Interviewer: The binder covers a largely hydrophobic surface, formed by helices and strands, on a DUF3887 domain-containing protein from Weeksellaceae.

The target sequence is MKQLLVFVFITMFGAFTFAQSQEALGRECIYHLFQKQDYKKVTSYFSEDFKKKLPEDKLAQTDQLLQALGEYKGIVEVNKDDKELYYYYVRFENQSMDVVIGFDKDNKISGLALKSEHKEFKSKK

The 63-residue minibinder starts as MKKKKFGFKFYIYNKKTKKLTPLDGFFDLDDDEAIKEGKEEAEYLLKKMPNSKDLIPIPVFSF

Here is the predicted structure of the unmutated complex.
């Protein structure tokens, strides 16, 4: 009985670790996109279908966007909406942006959008 | 109401003020030809503005 409970907890910890990877994958994608400008690495996070929509040569248009935004400074906050979209509030030298990331069932990025308007999330008690 | 489409949306960058703002109505730019035509149309629209020399259209991905 005790040995079975320990086995279940180890399995649950392993599953929990994999479930947390979406937020971390989005943070890594944002880092490689805006700090490193390593567009090949960025597309490695994408689903196959999303790669067709946003290949690395189209991602390279980010170079012009970074000229406008200035140096990447980091992620101020992250929120998840009721549609399972991750909203990263990203600070740049000249302006902040919302970076919205969606994932598919295989934890590949299936959506990526930049928005100048910041979405406010309500605190519910 | 028509469904919102995805792809690229052009933003207006003002080089003088360093402000980046959205340019409405430029979704569904999901291939190279559509992006090129969208850029040309955006440049045409911005050219009519009194401070047009300071304005740059910048494609921003939206999904």
């Amino acid at each position: 009985m005790k040995q079975l409970l320990v086995f279940v907890f180890i399995t649950m910890f392993g599953a929990f670790t994999f479930a947390q990877s979406q937020e971390a994958l989005g943070r890594e994608c944002i880092y490689h996109l805006f700090q490193k400008q390593d567009y090949k690495k960025v597309t490695s996070y994408f689903s196959e279908d999303f790669k067709k929509k946003l290949p690395e040569d189209k991602l390279a248009q980010t170079d012009q966007l970074l000229q406008a935004l200035g140096e990447y400074k980091g992620i101020v906050e992250v929120n998840k909406d009721d549609k399972e979209l991750y909203y990263y509030y990203v600070r740049f030298e000249n302006q902040s942006m919302d970076v919205v990331i969606g994932f598919d069932k295989d934890n590949k990025i299936s959506g990526l959008a930049l928005k100048s308007e910041h979405k406010e999330f309500k605190s519910k008690k | 109401m028509k469904k919102k489409k995805f792809g690229f949306k052009f933003y207006i960058y003002n080089k003088k003020t360093k402000k980046l703002t959205p340019l409405d109505g430029f979704f569904d730019l999901d291939d190279d030809e559509a992006i090129k035509e969208g850029k040309e149309e955006a440049e045409y629209l911005l050219k009519k503005m009194p401070n047009s020399k300071d304005l740059i259209p910048i494609p921003v991905f939206s999904f």

What holds them together?

Designer: All structures and binding effects here are computed, with none measured in a laboratory. The binder's third strand pairs with the target through a backbone hydrogen bond from its Phe61 to target Leu114, with nonpolar contacts on either side. Each candidate is compared with the template, the best design so far.

Interviewer: What does Phe8His/Tyr13Ile/Pro57His/Val60Trp do?

Designer: It is predicted to destabilize the complex. In the template, Phe8 touches target Lys58, Tyr13 meets Ala68, Pro57 grazes Gln64, and Val60 rests on Leu65 and Leu114. Tryptophan may crowd that last site, but the candidate has no reliable pose, and no single mutation can be blamed.

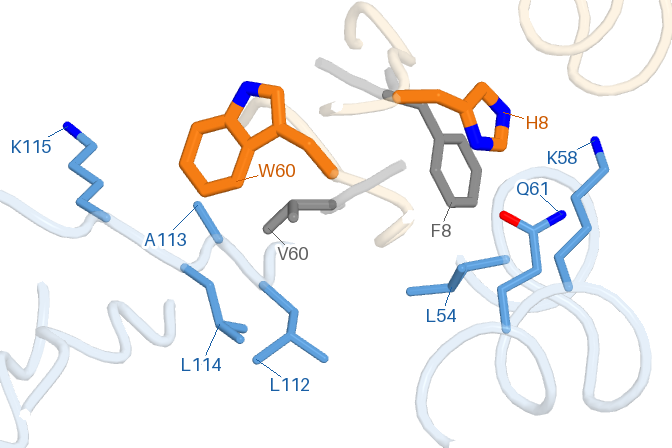
Val60Trp and Phe8His laid onto the template's pose near target Lys58 and Leu114, with old side chains gray, new ones orange and target residues blue. The close-ups each come from a single predicted structure, whose polar contacts are dashed; the text follows the consensus of the predictions, so the two can differ.

Interviewer: And Lys19Arg, on the second strand?

Designer: It ranks about level, so the template stays. Both positively charged side chains only brush target Gln95, and contact gains and losses elsewhere bring no net benefit.

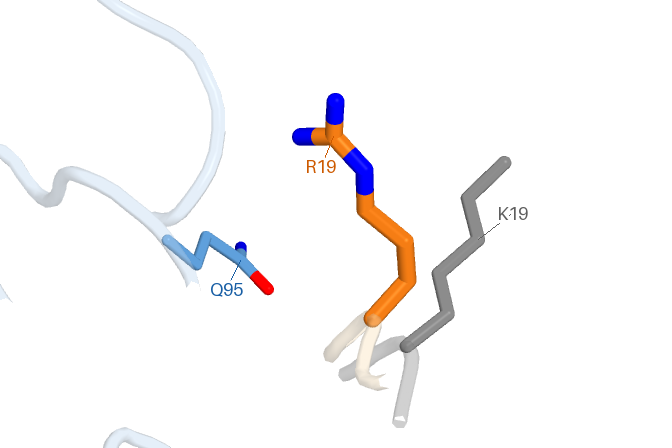
Lys19Arg beside target Gln95.

Interviewer: How does Phe8Tyr/Met49Tyr/Phe63Pro fare?

Designer: By the model, it is less likely to bind, and its placement is uncertain. Met49 has no steady target contact, while Phe8 meets target Lys58 and Phe63 covers Phe50 and Gly111. Proline removes that terminal aromatic ring and restricts the backbone, one possible cause.

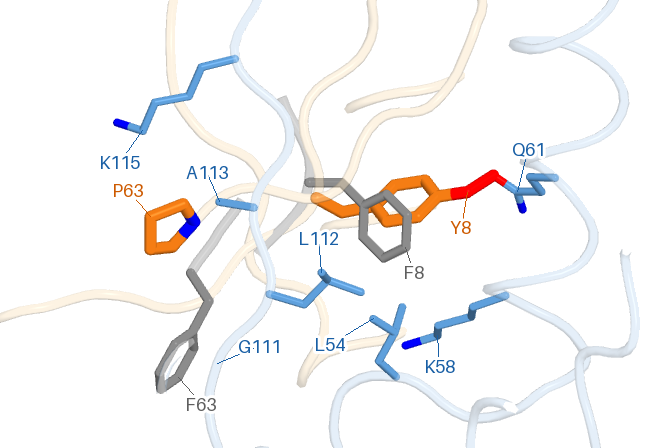
Phe63Pro and Phe8Tyr near target Lys58, Gly111 and Leu112.

Interviewer: What about Phe61Met/Phe63Tyr?

Designer: This is expected to be a weaker binder, with no dependable pose. Phe61 sits among target Leu54, Leu59, Leu112 and Leu114. Flexible methionine may fill that space less well, though the hydroxyl added at 63 could also matter.

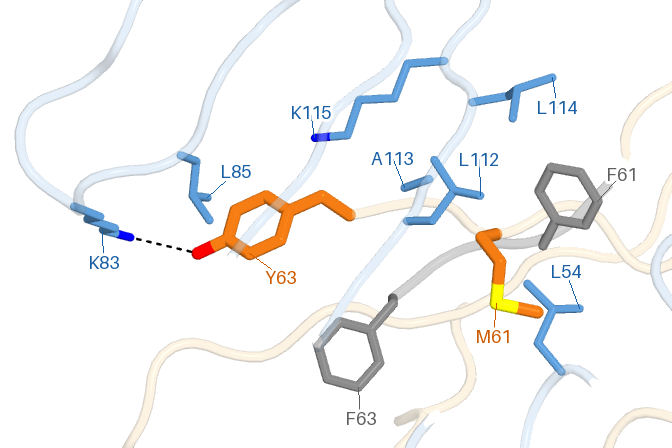
Phe61Met and Phe63Tyr near target Leu54, Leu85 and Leu114.

Interviewer: And Phe6Met/Tyr13Trp/Phe63Met?

Designer: The combination is predicted to stabilize the complex and becomes the template. Binder position 6 moves from target Lys53 to Phe50, Gly111 and Leu112, while 63 shifts from Phe50 and Gly111 to Val100 and Ala113. Trp13 adds Gln67 to its Ala68 contact. Wider hydrophobic coverage may explain the gain.

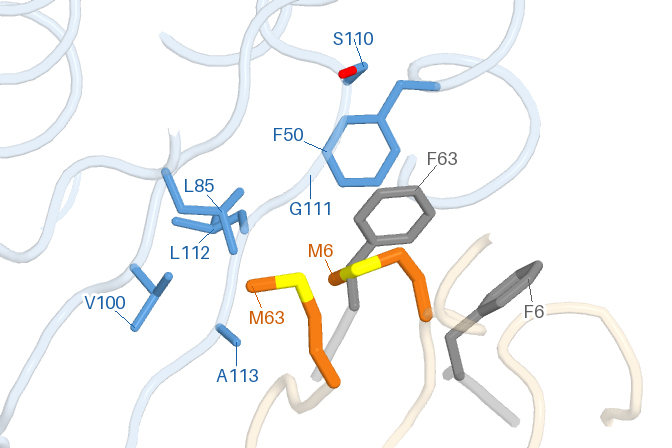
Phe63Met and Phe6Met near target Phe50, Val100 and Gly111.

Interviewer: What happens with Lys4Leu, in the N-terminal loop?

Designer: It ranks higher and is carried forward. The lysine makes no lasting contact, whereas leucine reaches target Leu85, plausibly shielding nonpolar surface from water.

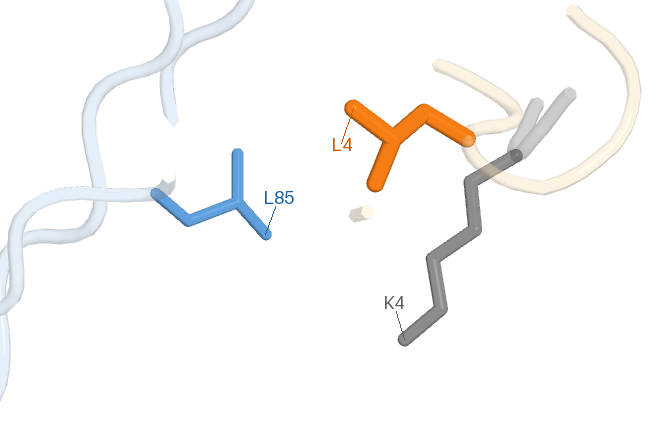
Lys4Leu beside target Leu85.

Interviewer: Suppose the first strand reverts, with Trp13Tyr?

Designer: Predicted binding is essentially unchanged, and Trp13 stays. Tyrosine loses target Gln67 but still touches Ala68 and hydrogen-bonds to its backbone. Either aromatic seems to suit.

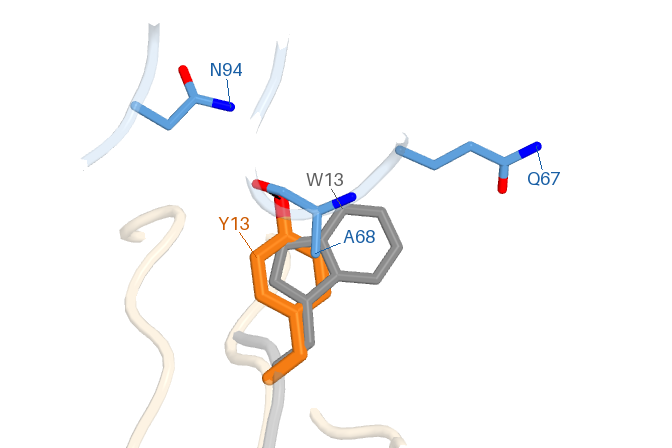
Trp13Tyr near target Gln67 and Ala68.

Interviewer: How about Leu20Phe/Met63Val?

Designer: That is expected to hurt badly, and the model cannot settle on a pose. Leu20 lies against target Ala68 and Leu69 and makes a backbone hydrogen bond to Gln95. Met63 spans Val100, Gly111 and Ala113. Phenylalanine might be too bulky at the first site, or valine too short at the second.

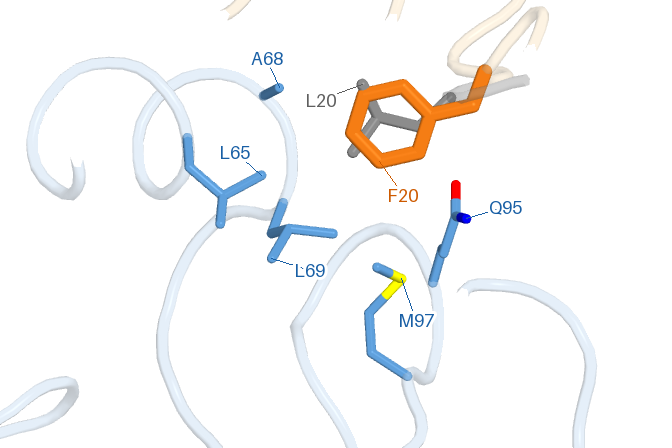
Leu20Phe laid onto the template's pose near target Ala68, Leu69 and Gln95.

Interviewer: And Asp32Tyr/Ile58Val?

Designer: The candidate ranks far lower and cannot be placed reliably. Tyrosine lacks the charge for the helix's salt bridge to target Lys58, and valine offers less surface than isoleucine does to Gln64 and Leu65. Either could be costly.

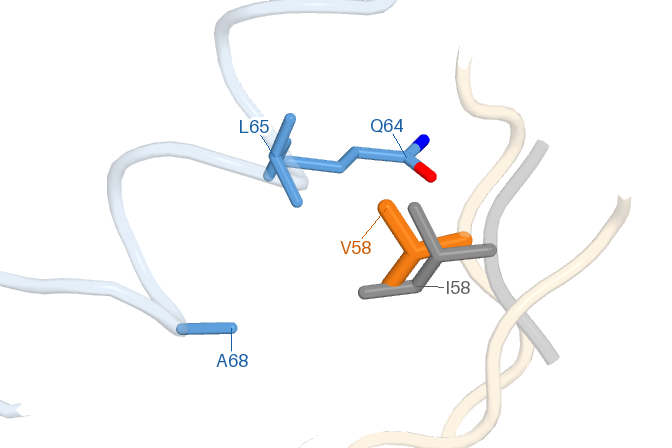
Ile58Val near target Gln64 and Leu65.

Interviewer: What does Asp30Gln/Ser62Lys do?

Designer: By the model, it is much less likely to bind. Asp30 only skims target Lys53 and Lys58, and Ser62 skims Leu112 and Ala113, so contacts explain little, and the new pose is unresolved. Added positive charge near the target's lysines may be unfavorable.

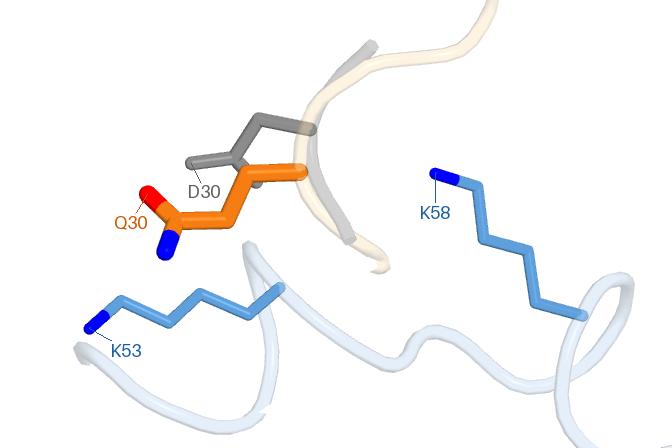
Asp30Gln near target Lys53 and Lys58.

Interviewer: What about Met63Ile alone?

Designer: It is predicted to destabilize the complex severely, leaving no trustworthy pose. Isoleucine branches next to the backbone and may be unable to lie across target Val100, Gly111 and Ala113 as methionine does.

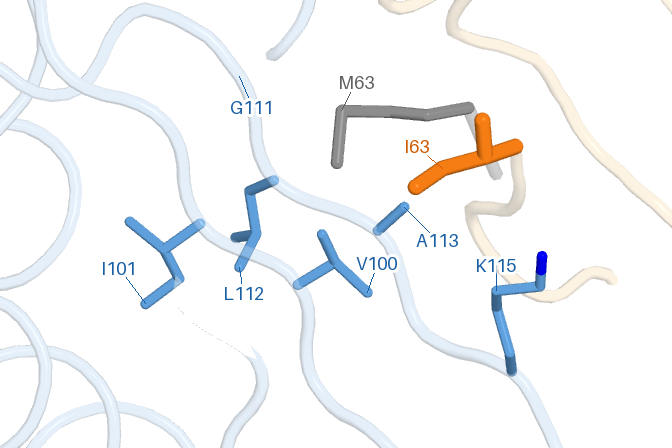
Met63Ile near target Val100, Gly111 and Ala113.

Interviewer: And Phe61Ala?

Designer: This is expected to be a far weaker binder, of uncertain placement. Alanine can still make backbone hydrogen bonds, but a methyl group cannot fill the space among the target's four leucines, so the ring's packing appears central.

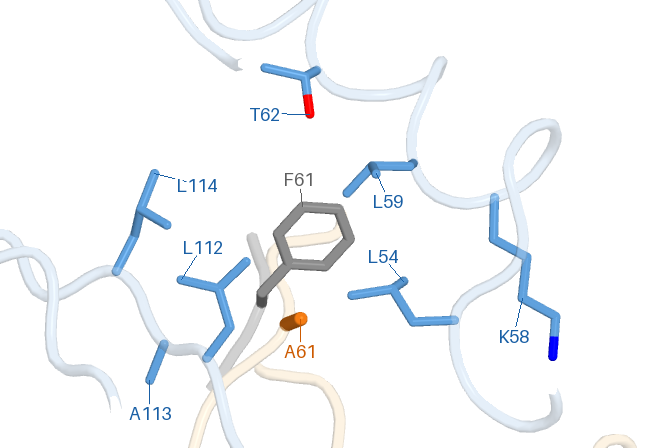
Phe61Ala near target Leu54, Leu59, Leu112 and Leu114.

Interviewer: How does Met63Leu compare?

Designer: It ranks well below the template, again without a clear pose. Leucine is nonpolar too, so hydrophobicity alone seems insufficient over target Val100, Gly111 and Ala113. Shape or reach probably matters.

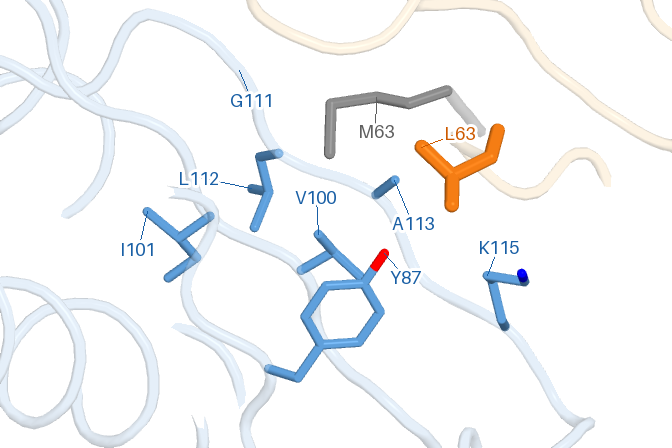
Met63Leu near target Val100, Gly111 and Ala113.

Interviewer: And Lys19Arg/Met63Phe?

Designer: The pair is expected to help, and both mutations enter the template. Arg19 now rests against target Gln95. Phe63 keeps methionine's contacts, adds Leu85 and Leu112, and makes a backbone hydrogen bond to Lys115. Since Lys19Arg alone is neutral on the starting design, the flat ring is the likelier contributor, though it isn't isolated here.

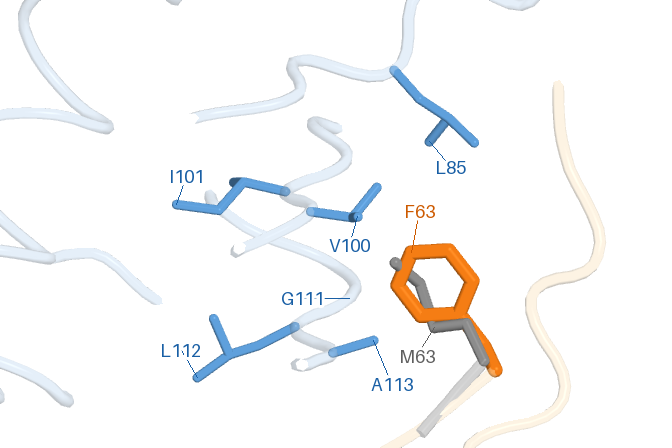
Met63Phe near target Leu85, Val100 and Leu112.

Interviewer: What does Leu29Ala do in its loop?

Designer: It is predicted to destabilize the complex greatly. Alanine retains the contact with target Lys53 and the backbone hydrogen bond to Lys58 but no longer reaches Leu54, which may leave a hydrophobic gap.

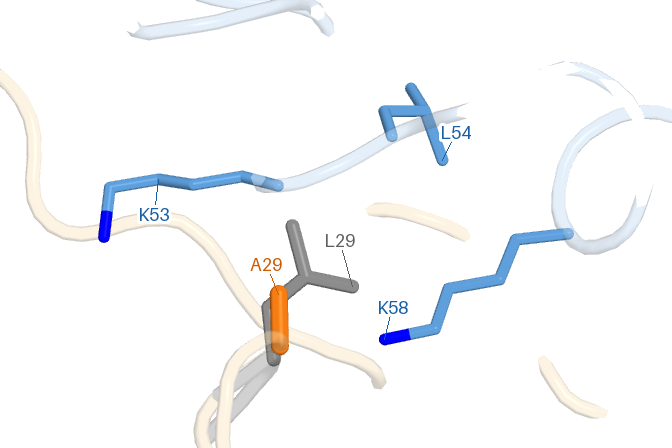
Leu29Ala near target Lys53, Leu54 and Lys58.

Interviewer: And Met6Phe/Trp13Tyr/Leu29Ala/Leu46Ile?

Designer: This is expected to be a stronger binder, and all four are kept. Ala29 keeps only its backbone bond, but Phe6 trades target Gly111 and Leu112 for Lys53 and Leu54 while holding Phe50, perhaps making up for the missing leucine. Tyr13 touches Ala68, and Ile46 makes no steady contact. The binder's Asp30 also gains a salt bridge to Lys53, and its Phe61 adds Thr62 and regains Leu114. The credit can't be divided.

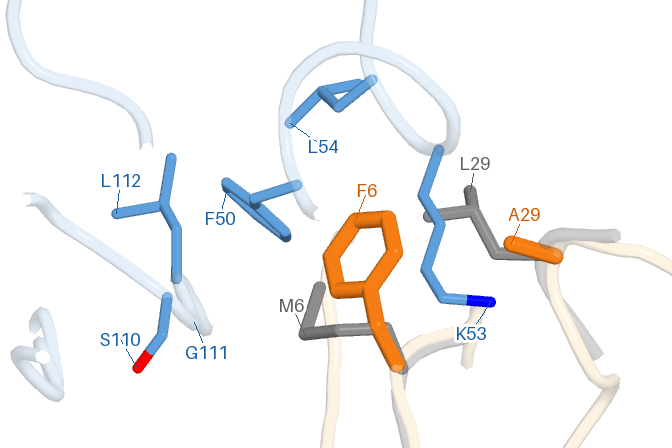
Met6Phe and Leu29Ala near target Phe50, Lys53 and Leu54.

Interviewer: What about Leu4Ile/Val60Thr/Phe61Leu/Phe63Asn?

Designer: The model makes it far less likely to bind. Ile4 still meets target Leu85, but Thr60 loses Leu114, and Leu61 touches only Leu54 and Leu112, though its backbone bond survives. Polar Asn63 hydrogen-bonds to Lys115 but retains just Ala113 of the nonpolar patch. The lost packing is the probable cause.

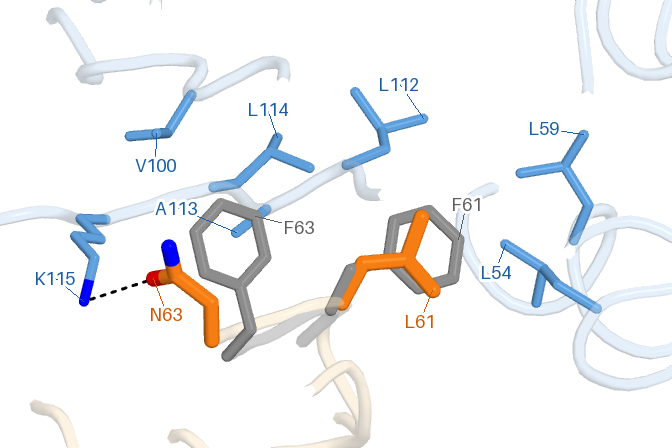
Phe61Leu and Phe63Asn near target Leu54, Leu112 and Lys115.

Interviewer: And Phe6Val?

Designer: It ranks higher and becomes the template. Valine keeps target Phe50 and Lys53 but gives up Leu54, so covering that leucine from position 6 isn't required. Meanwhile the binder's Ala29 regains Lys53, and its Asp32 forms a salt bridge to Lys58. The smaller side chain may let its neighbors settle, but the contacts don't fully explain the gain.

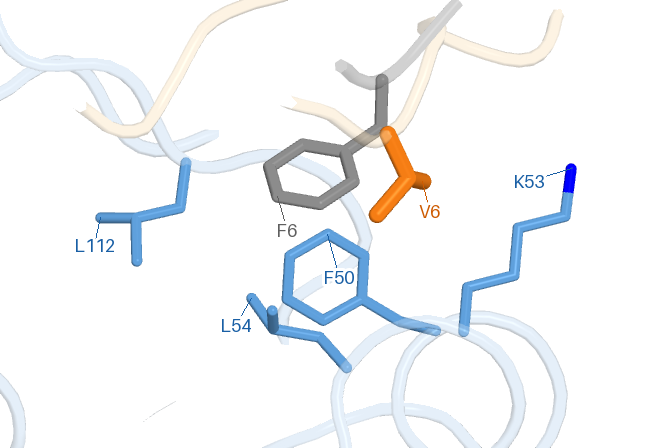
Phe6Val near target Phe50, Lys53 and Leu54.

Interviewer: Which design is best overall?

Designer: That last candidate, which ranks far above the start and has a confidently predicted interface. Its net mutations are Lys4Leu/Phe6Val/Lys19Arg/Leu29Ala/Leu46Ile, and Leu4 now contacts target Gly111.

Its sequence is MKKLKVGFKFYIYNKKTKRLTPLDGFFDADDDEAIKEGKEEAEYLIKKMPNSKDLIPIPVFSF

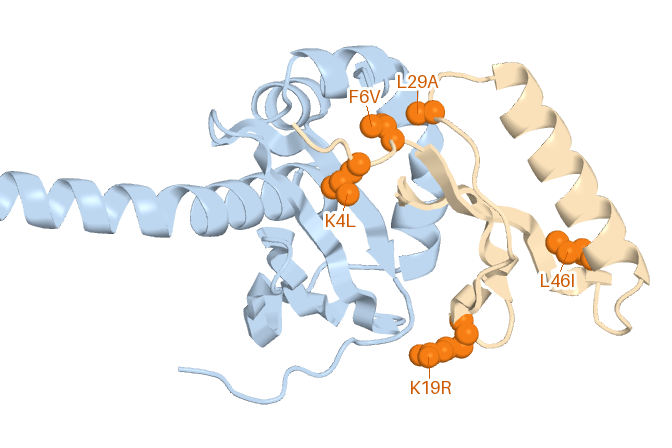
The whole final complex, with the target pale blue, the binder pale orange and side chains that differ from the start as orange spheres.

Interviewer: So what does this target want from a binder?

Designer: The predictions favor a hydrophobic third strand, with Ile58 and Val60 against target Leu65, Phe61 filling the leucine cluster while pairing with Leu114, and Phe63 over Val100 and Gly111 through Ala113. They favor nonpolar residues at binder positions 4 and 6, and accept tyrosine or tryptophan at 13. Around that core, the best design keeps backbone hydrogen bonds involving its Tyr11, Leu20 and Ala29, and salt bridges from its Lys3 to target Asp49 and its Asp32 to target Lys58.

They disfavor shrinking Phe61 or putting isoleucine or leucine at 63. Polar replacements along that strand and removal of the aspartates near the target's lysines also look risky, though those occur only in combinations. Finally, they favor judging positions in context, since Leu29Ala is costly alone yet belongs to the best design.